The target is a multi-ubiquitin domain-containing protein from Rhizobiaceae: MLTFADEGNGSGMLEINGHSRPVSYELVVAREEDDTKQVRIRLKAPRDWLLEQGFNGEAILVRDNGARIPVRREGGLSVEDNVAVTLEGYDETEAGVAATEEYPELKN

The starting nanobody, numbered sequentially along its chain: QLQLVESGGGLVQAGGSMRLSCAASGTNVNYYMGWHRQAPGKQRELVAKIGDGSTYYDDSVKGRFTISRDNTKNTVYLQMNSLKVEDTAVYYCAATFFESGVYGYWGQGTQVTVSS

Predicted complex (target, then binder):
Amino acid sequence: MLTFADEGNGSGMLEINGHSRPVSYELVVAREEDDTKQVRIRLKAPRDWLLEQGFNGEAILVRDNGARIPVRREGGLSVEDNVAVTLEGYDETEAGVAATEEYPELKN
Amino acid sequence: QLQLVESGGGLVQAGGSMRLSCAASGTNVNYYMGWHRQAPGKQRELVAKIGDGSTYYDDSVKGRFTISRDNTKNTVYLQMNSLKVEDTAVYYCAATFFESGVYGYWGQGTQVTVSS
Repeated sequence: MLTFADEGNGSGMLEINGHSRPVSYELVVAREEDDTKQVRIRLKAPRDWLLEQGFNGEAILVRDNGARIPVRREGGLSVEDNVAVTLEGYDETEAGVAATEEYPELKN
Repeated sequence: QLQLVESGGGLVQAGGSMRLSCAASGTNVNYYMGWHRQAPGKQRELVAKIGDGSTYYDDSVKGRFTISRDNTKNTVYLQMNSLKVEDTAVYYCAATFFESGVYGYWGQGTQVTVSS
């Protein structure tokens, strides 16, 4: 069973095809049954901006420290979708290192 | 930390109505929320969930149950109408982070018993 431990939020830039915009994101630490640990990240971006930038299902979240996290949406995107589009991504943290060391946003 | 507290369960006769509430506290994260239920000897099953402008209902409750959310109270509701004996179960409020993800936070559950 998946469990969630810590949560937080942060600010960064969402990049697509050389264009970027400021974005806020939420994150949680998820632990799987096999003790695999992930920082899960999600954010919302304007549908029309994504379409204008040629969004093909993937964009890059650039965190304030410069870290680059791929964020994705399954399926295509069209003018019929919600105007606020959720993108999701994850990062695995090193064993033995608290996720809050790599992701200080987890203490918000 | 996220805490989920259910209320509103109890005993009701078949054909009756009941409203469950789930108050979420201790978080700044806007989790996706839903209701699951577990009847004796059965696996826990998703009943309804509410996402970004969308709702989902299990076929067995569609047209009878309505999920809604009051963001000003950080509370999710399940309005249950036309209740059947088969709806008897422990109902759990649950929260998840990815829209299609597995639920990771659970309330303690509230018993709903429908008598004929």

All structures and outcomes here are computed, not measured.

The first round makes Tyr31Trp + Gly104Phe in the binder. Tyr31, in CDR1, hydrogen-bonds to and rests against target Glu7, while Gly104, in CDR3, grazes target Leu2, Thr3 and Phe4. Predicted affinity turns out higher, and this becomes the baseline. Both new rings settle on target Phe4 and Val28, with Phe104 also reaching Arg40. Binder Val29 and Tyr32 pick up target Val28 and Arg42 respectively, though target Phe4 loses its packing with binder Phe97 and its hydrogen bond from Tyr105. Covering the hydrophobic patch probably helps, but neither swap can take sole credit.

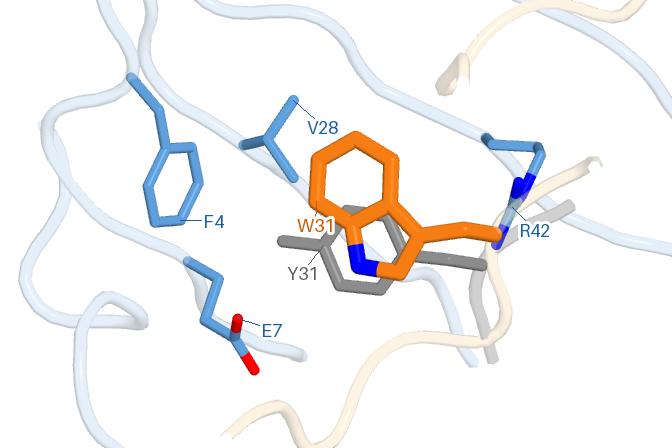
Tyr31Trp, old side chain gray and new orange, with target Phe4, Glu7, Val28 and Arg42 in blue. Each close-up shows one of several predicted models, with close polar atoms joined by dashes; the text follows the consensus of the predictions, so the two can differ.

Next is Asn28Pro + Tyr32Ser + Glu99Arg. Binder Asn28 and Glu99 make backbone hydrogen bonds with target Glu7 and Glu88 respectively, and Tyr32 leans on target Arg42. The modelled hold loosens sharply, leaving no reliable placement. Proline may distort CDR1, and serine cannot cover an arginine as a ring does.

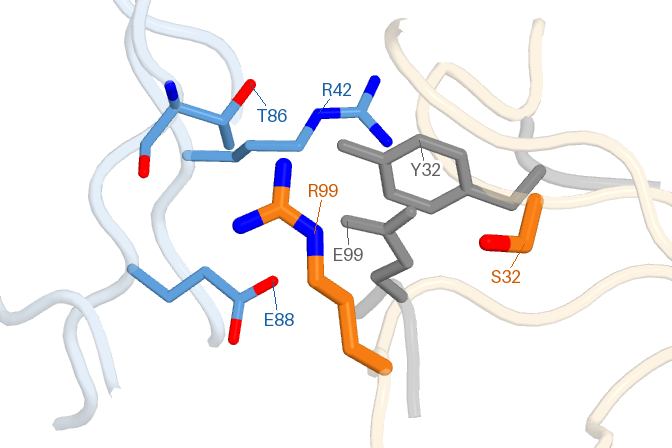
Glu99Arg + Tyr32Ser, overlaid on the baseline pose, with target Arg42, Thr86 and Glu88.

Gly53His + Phe97Met changes a CDR2 glycine that brushes target Asn82 and a CDR3 ring lying across the target strands Glu26 to Val28 and Arg40 to Arg42. This is predicted to be a much poorer binder than the baseline, with no convincing docking. Flexible methionine may fill that broad seat less well than a flat ring.

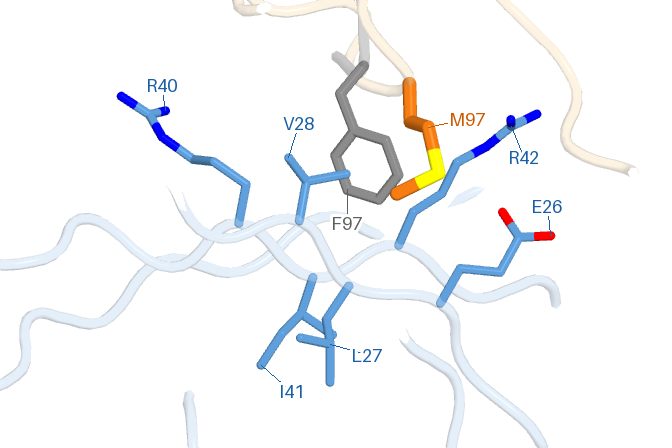
Phe97Met with target Glu26 to Val28 and Arg40 to Arg42.

Phe98Asn + Val102Leu stays in CDR3, where Phe98 lies against target Arg40 and Glu88 and Val102 has no lasting partner. The computed consequence is greatly weakened binding and an uncertain position. Small, polar asparagine probably cannot replace a ring's packing along those long charged side chains.

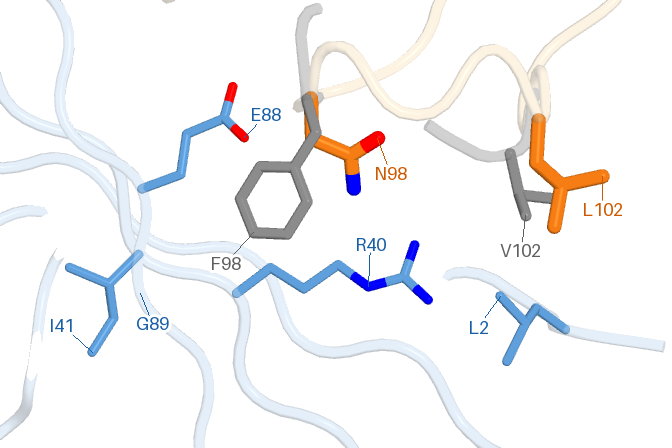
Phe98Asn + Val102Leu, overlaid on the baseline pose, with target Leu2, Arg40 and Glu88.

Asn28Asp + Phe98Gln + Val102Trp alters the same pair, plus the CDR1 residue bonded to target Glu7. Predicted affinity comes out far lower, and no dependable complex forms. Again the ring at 98 is gone, and the new aspartate may repel Glu7.

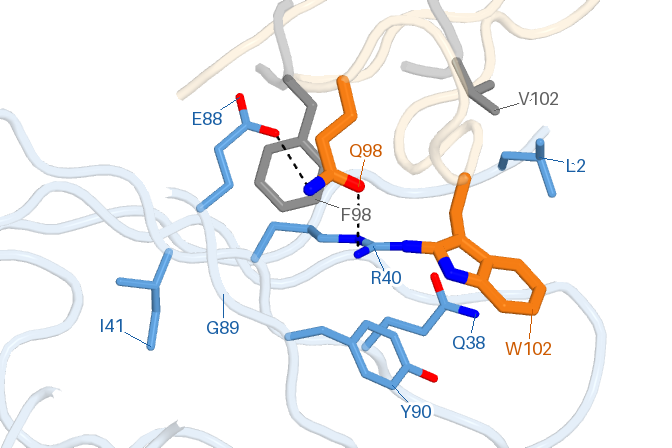
Phe98Gln + Val102Trp with target Leu2, Arg40, Glu88 and Tyr90.

Asn28Asp + Phe98Arg revisits the contacts with target Glu7, Arg40 and Glu88, leaving binder Val102 alone. The modelled grip slackens severely, with no clear binding mode. Arginine could in principle pair with Glu88, but it would also bring positive charge beside Arg40.

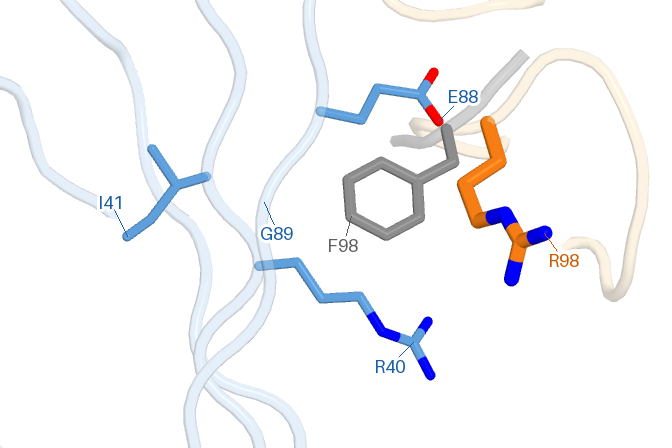
Phe98Arg, overlaid on the baseline pose, with target Arg40 and Glu88.

Val29Tyr + Trp31Met + Asp52Asn spans CDR1 and CDR2. Val29 touches target Glu7 and Val28, and Trp31 covers target Phe4 and Val28. Asp52 forms a salt bridge with target Lys44 and hydrogen-bonds to Thr86 and Asn82. The prediction is a far weaker binder, without a settled orientation. Neutral asparagine cannot keep the salt bridge, and tyrosine may crowd the valine's space.

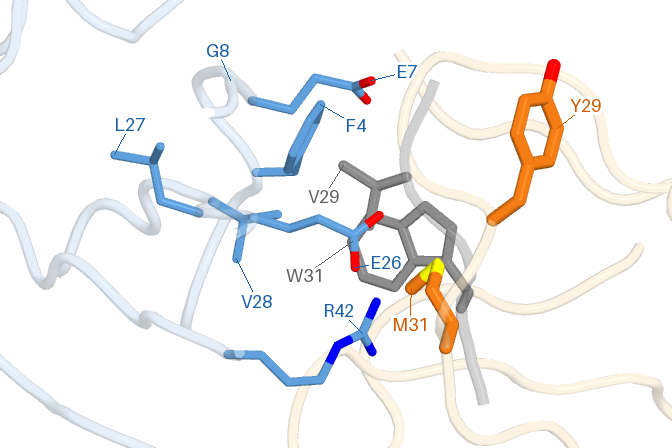
Val29Tyr + Trp31Met, overlaid on the baseline pose, with target Phe4, Glu7 and Val28.

Trp31Glu + Tyr32Asp + Asp52Ser replaces the rings on target Phe4, Val28 and Arg42, along with the partner of target Lys44. The expected result is much weaker binding, and the contacts cannot be read. A carboxylate beside the hydrophobic patch and the missing salt bridge are both plausible costs.

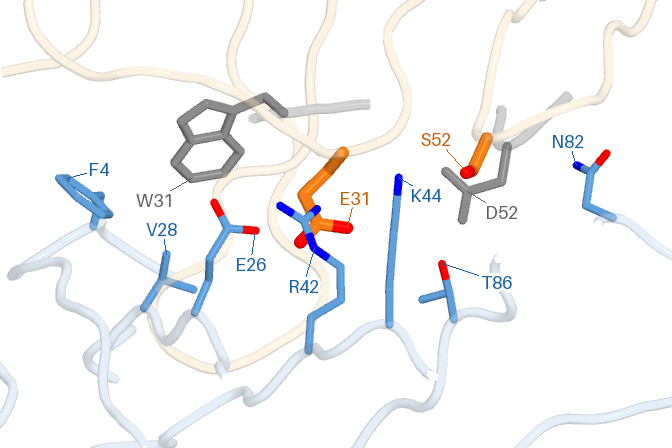
Asp52Ser + Trp31Glu, overlaid on the baseline pose, with target Phe4, Val28, Lys44 and Thr86.

Asn28Phe + Phe98Trp enlarges the residue bonded to target Glu7 and the ring on target Arg40 and Glu88. Computed affinity falls steeply, with no trustworthy placement. Being aromatic may not suffice at 98, although the swap at 28 could equally be responsible.

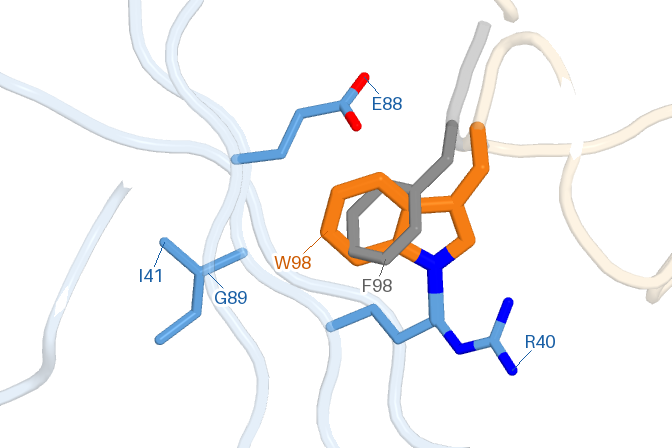
Phe98Trp with target Arg40, Ile41, Glu88 and Gly89.

Trp31Tyr + Glu99Arg changes the ring over target Phe4 and Val28 and the backbone partner of target Glu88. The predicted hold becomes far looser, and the geometry is unresolved. Tyr31 was compatible with docking in the starting design, so some suspicion falls on Arg99, though a backbone contact does not explain why.

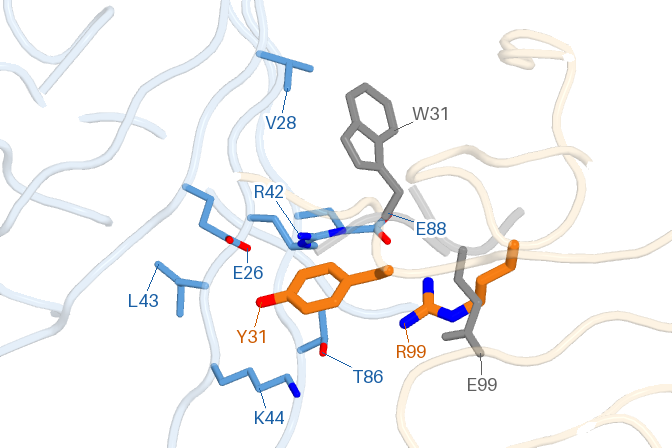
Trp31Tyr + Glu99Arg, overlaid on the baseline pose, with target Val28, Arg42 and Glu88.

In Val102Thr + Phe104Asp, the valine has no steady contact, while the phenylalanine rests on target Phe4, Val28 and Arg40. This variant is expected to bind much less well than the baseline. Asp104 forms a salt bridge with target Arg40, which Thr102 just brushes, but binder Trp31 leaves target Phe4 and binder Asp52 loses target Thr86. A charge beside the hydrophobic patch seems to cost more than the ion pair returns.

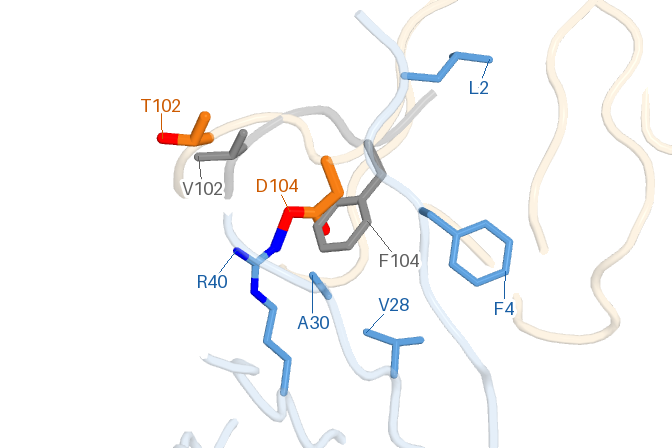
Phe104Asp + Val102Thr with target Leu2, Phe4, Val28 and Arg40.

Val29Ser + Trp31Tyr shrinks the CDR1 side chains that together cover target Phe4, Glu7 and Val28. The modelled consequence is a large loss of binding, with no stable arrangement to inspect. Less nonpolar surface against these strands is a likely cause.

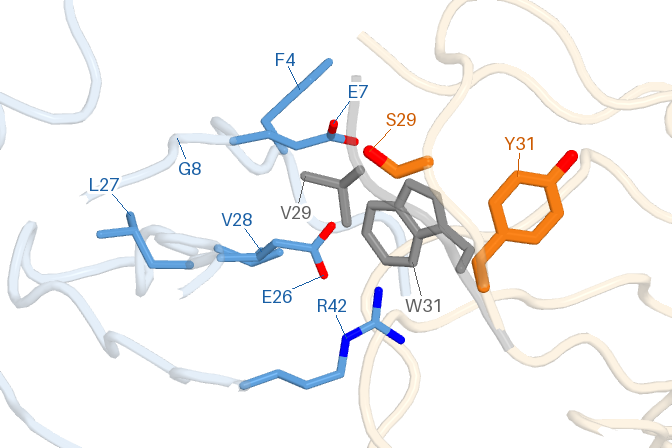
Val29Ser + Trp31Tyr with target Phe4, Glu7 and Val28.

Asn28Asp + Asp52Tyr changes the partners of target Glu7 and Lys44. Predicted affinity ends up far lower, and the docking is indeterminate. Adding an acid near a glutamate while removing one from a lysine probably worsens the electrostatics at both sites.

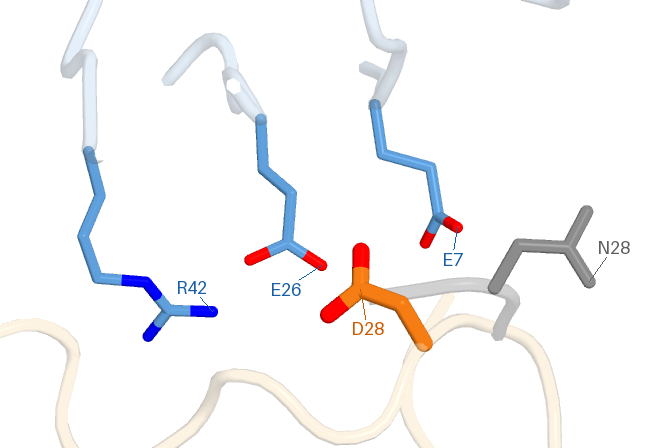
Asn28Asp, overlaid on the baseline pose, with target Glu7, Glu26 and Arg42.

Phe97Val + Phe98Pro replaces the adjacent rings lying over target Val28, Arg40, Arg42 and Glu88. The computed hold weakens drastically, leaving no credible complex. Valine offers less surface, and proline may disturb the neighbouring backbone hydrogen bonds.

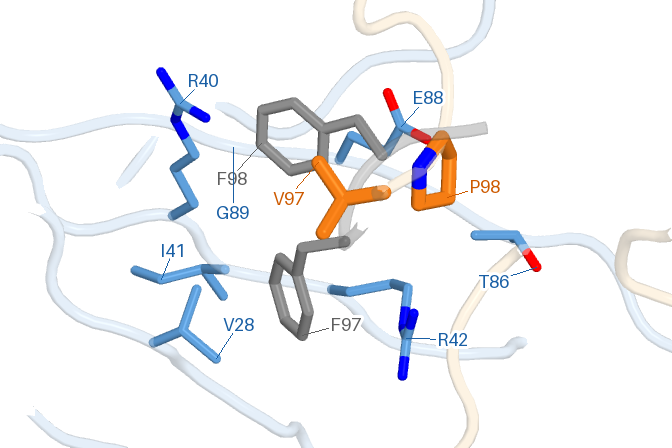
Phe97Val + Phe98Pro, overlaid on the baseline pose, with target Val28, Arg40, Arg42 and Glu88.

In Asn30His + Val102Asp + Phe104Gly, Asn30 makes backbone hydrogen bonds with target Glu26 and Arg42, Val102 is essentially free, and Phe104 sits on target Phe4, Val28 and Arg40. This is predicted to be a far better binder, and it becomes the baseline. His30 keeps the backbone bonds, while Asp102 and Gly104 only skim the target around Leu2 and Phe4. Binder Phe97 regains target Phe4, binder Tyr105 recovers its bond to that residue's backbone, and binder Val29 trades target Val28 for Glu26. Glycine may give CDR3 room to settle while Trp31 still covers the patch, but the three swaps cannot be separated.

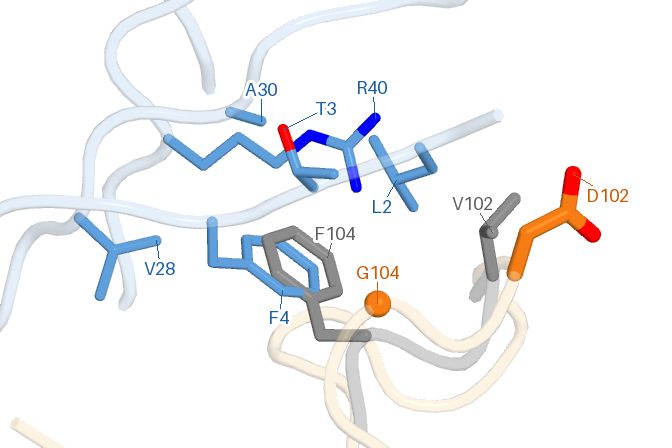
Phe104Gly + Val102Asp with target Leu2, Thr3, Phe4, Val28 and Arg40.

Phe97Tyr + Phe98Gln alters the ring now spanning target Phe4, Val28 and Arg42 and its neighbour on target Arg40 and Glu88. The predicted effect is severely weakened binding, with no assured placement. The added hydroxyl may be hard to bury, and glutamine gives up the ring at 98.

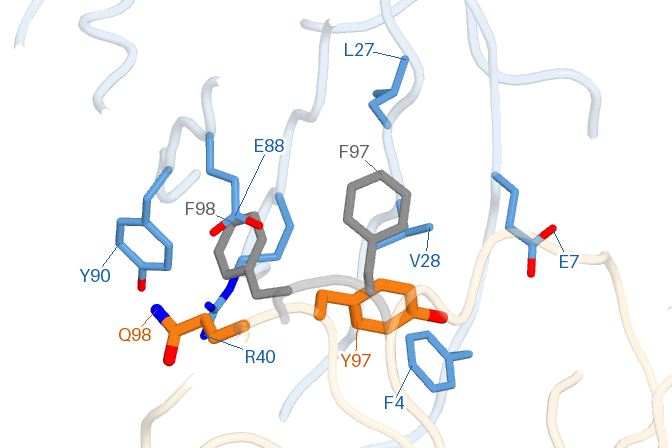
Phe97Tyr + Phe98Gln with target Phe4, Val28, Arg40 and Glu88.

The best design overall carries Asn30His + Tyr31Trp + Val102Asp, has a confidently modelled interface and is predicted to bind far better than the start: QLQLVESGGGLVQAGGSMRLSCAASGTNVHWYMGWHRQAPGKQRELVAKIGDGSTYYDDSVKGRFTISRDNTKNTVYLQMNSLKVEDTAVYYCAATFFESGDYGYWGQGTQVTVSS

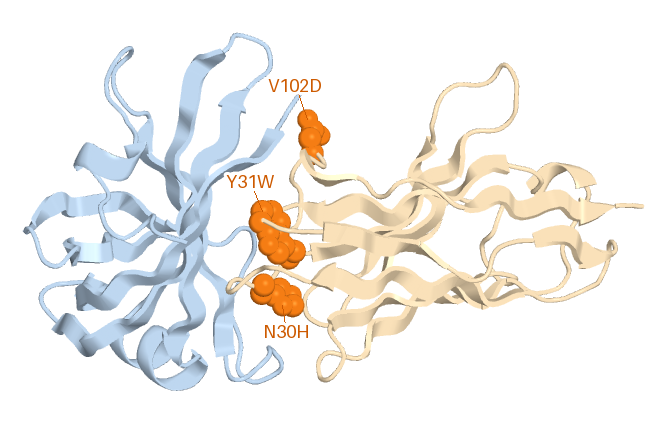
The final complex, target pale blue and binder pale orange, with side chains that differ from the start as orange spheres.

The predictions favor a binder that lays aromatic rings across this target's strands: Phe97 between target Phe4, Val28 and Arg42, Phe98 on Arg40 and Glu88, Trp31 on Phe4 and Val28, Tyr32 on Arg42, and Tyr105 on Phe4. Around these, they favor binder Asp52 against target Lys44, a compact Val29, and the hydrogen bonds made by binder Thr27, Asn28, His30 and Glu99. Glycine at binder position 104 does best in the company of His30 and Asp102.

Since swaps always come in groups, the cautions are inferences. The predictions argue against replacing binder Phe97 or Phe98, shrinking Trp31, removing the charge at 52, placing arginine at 99, or putting an acid at 28 or 104, even when it gains a salt bridge.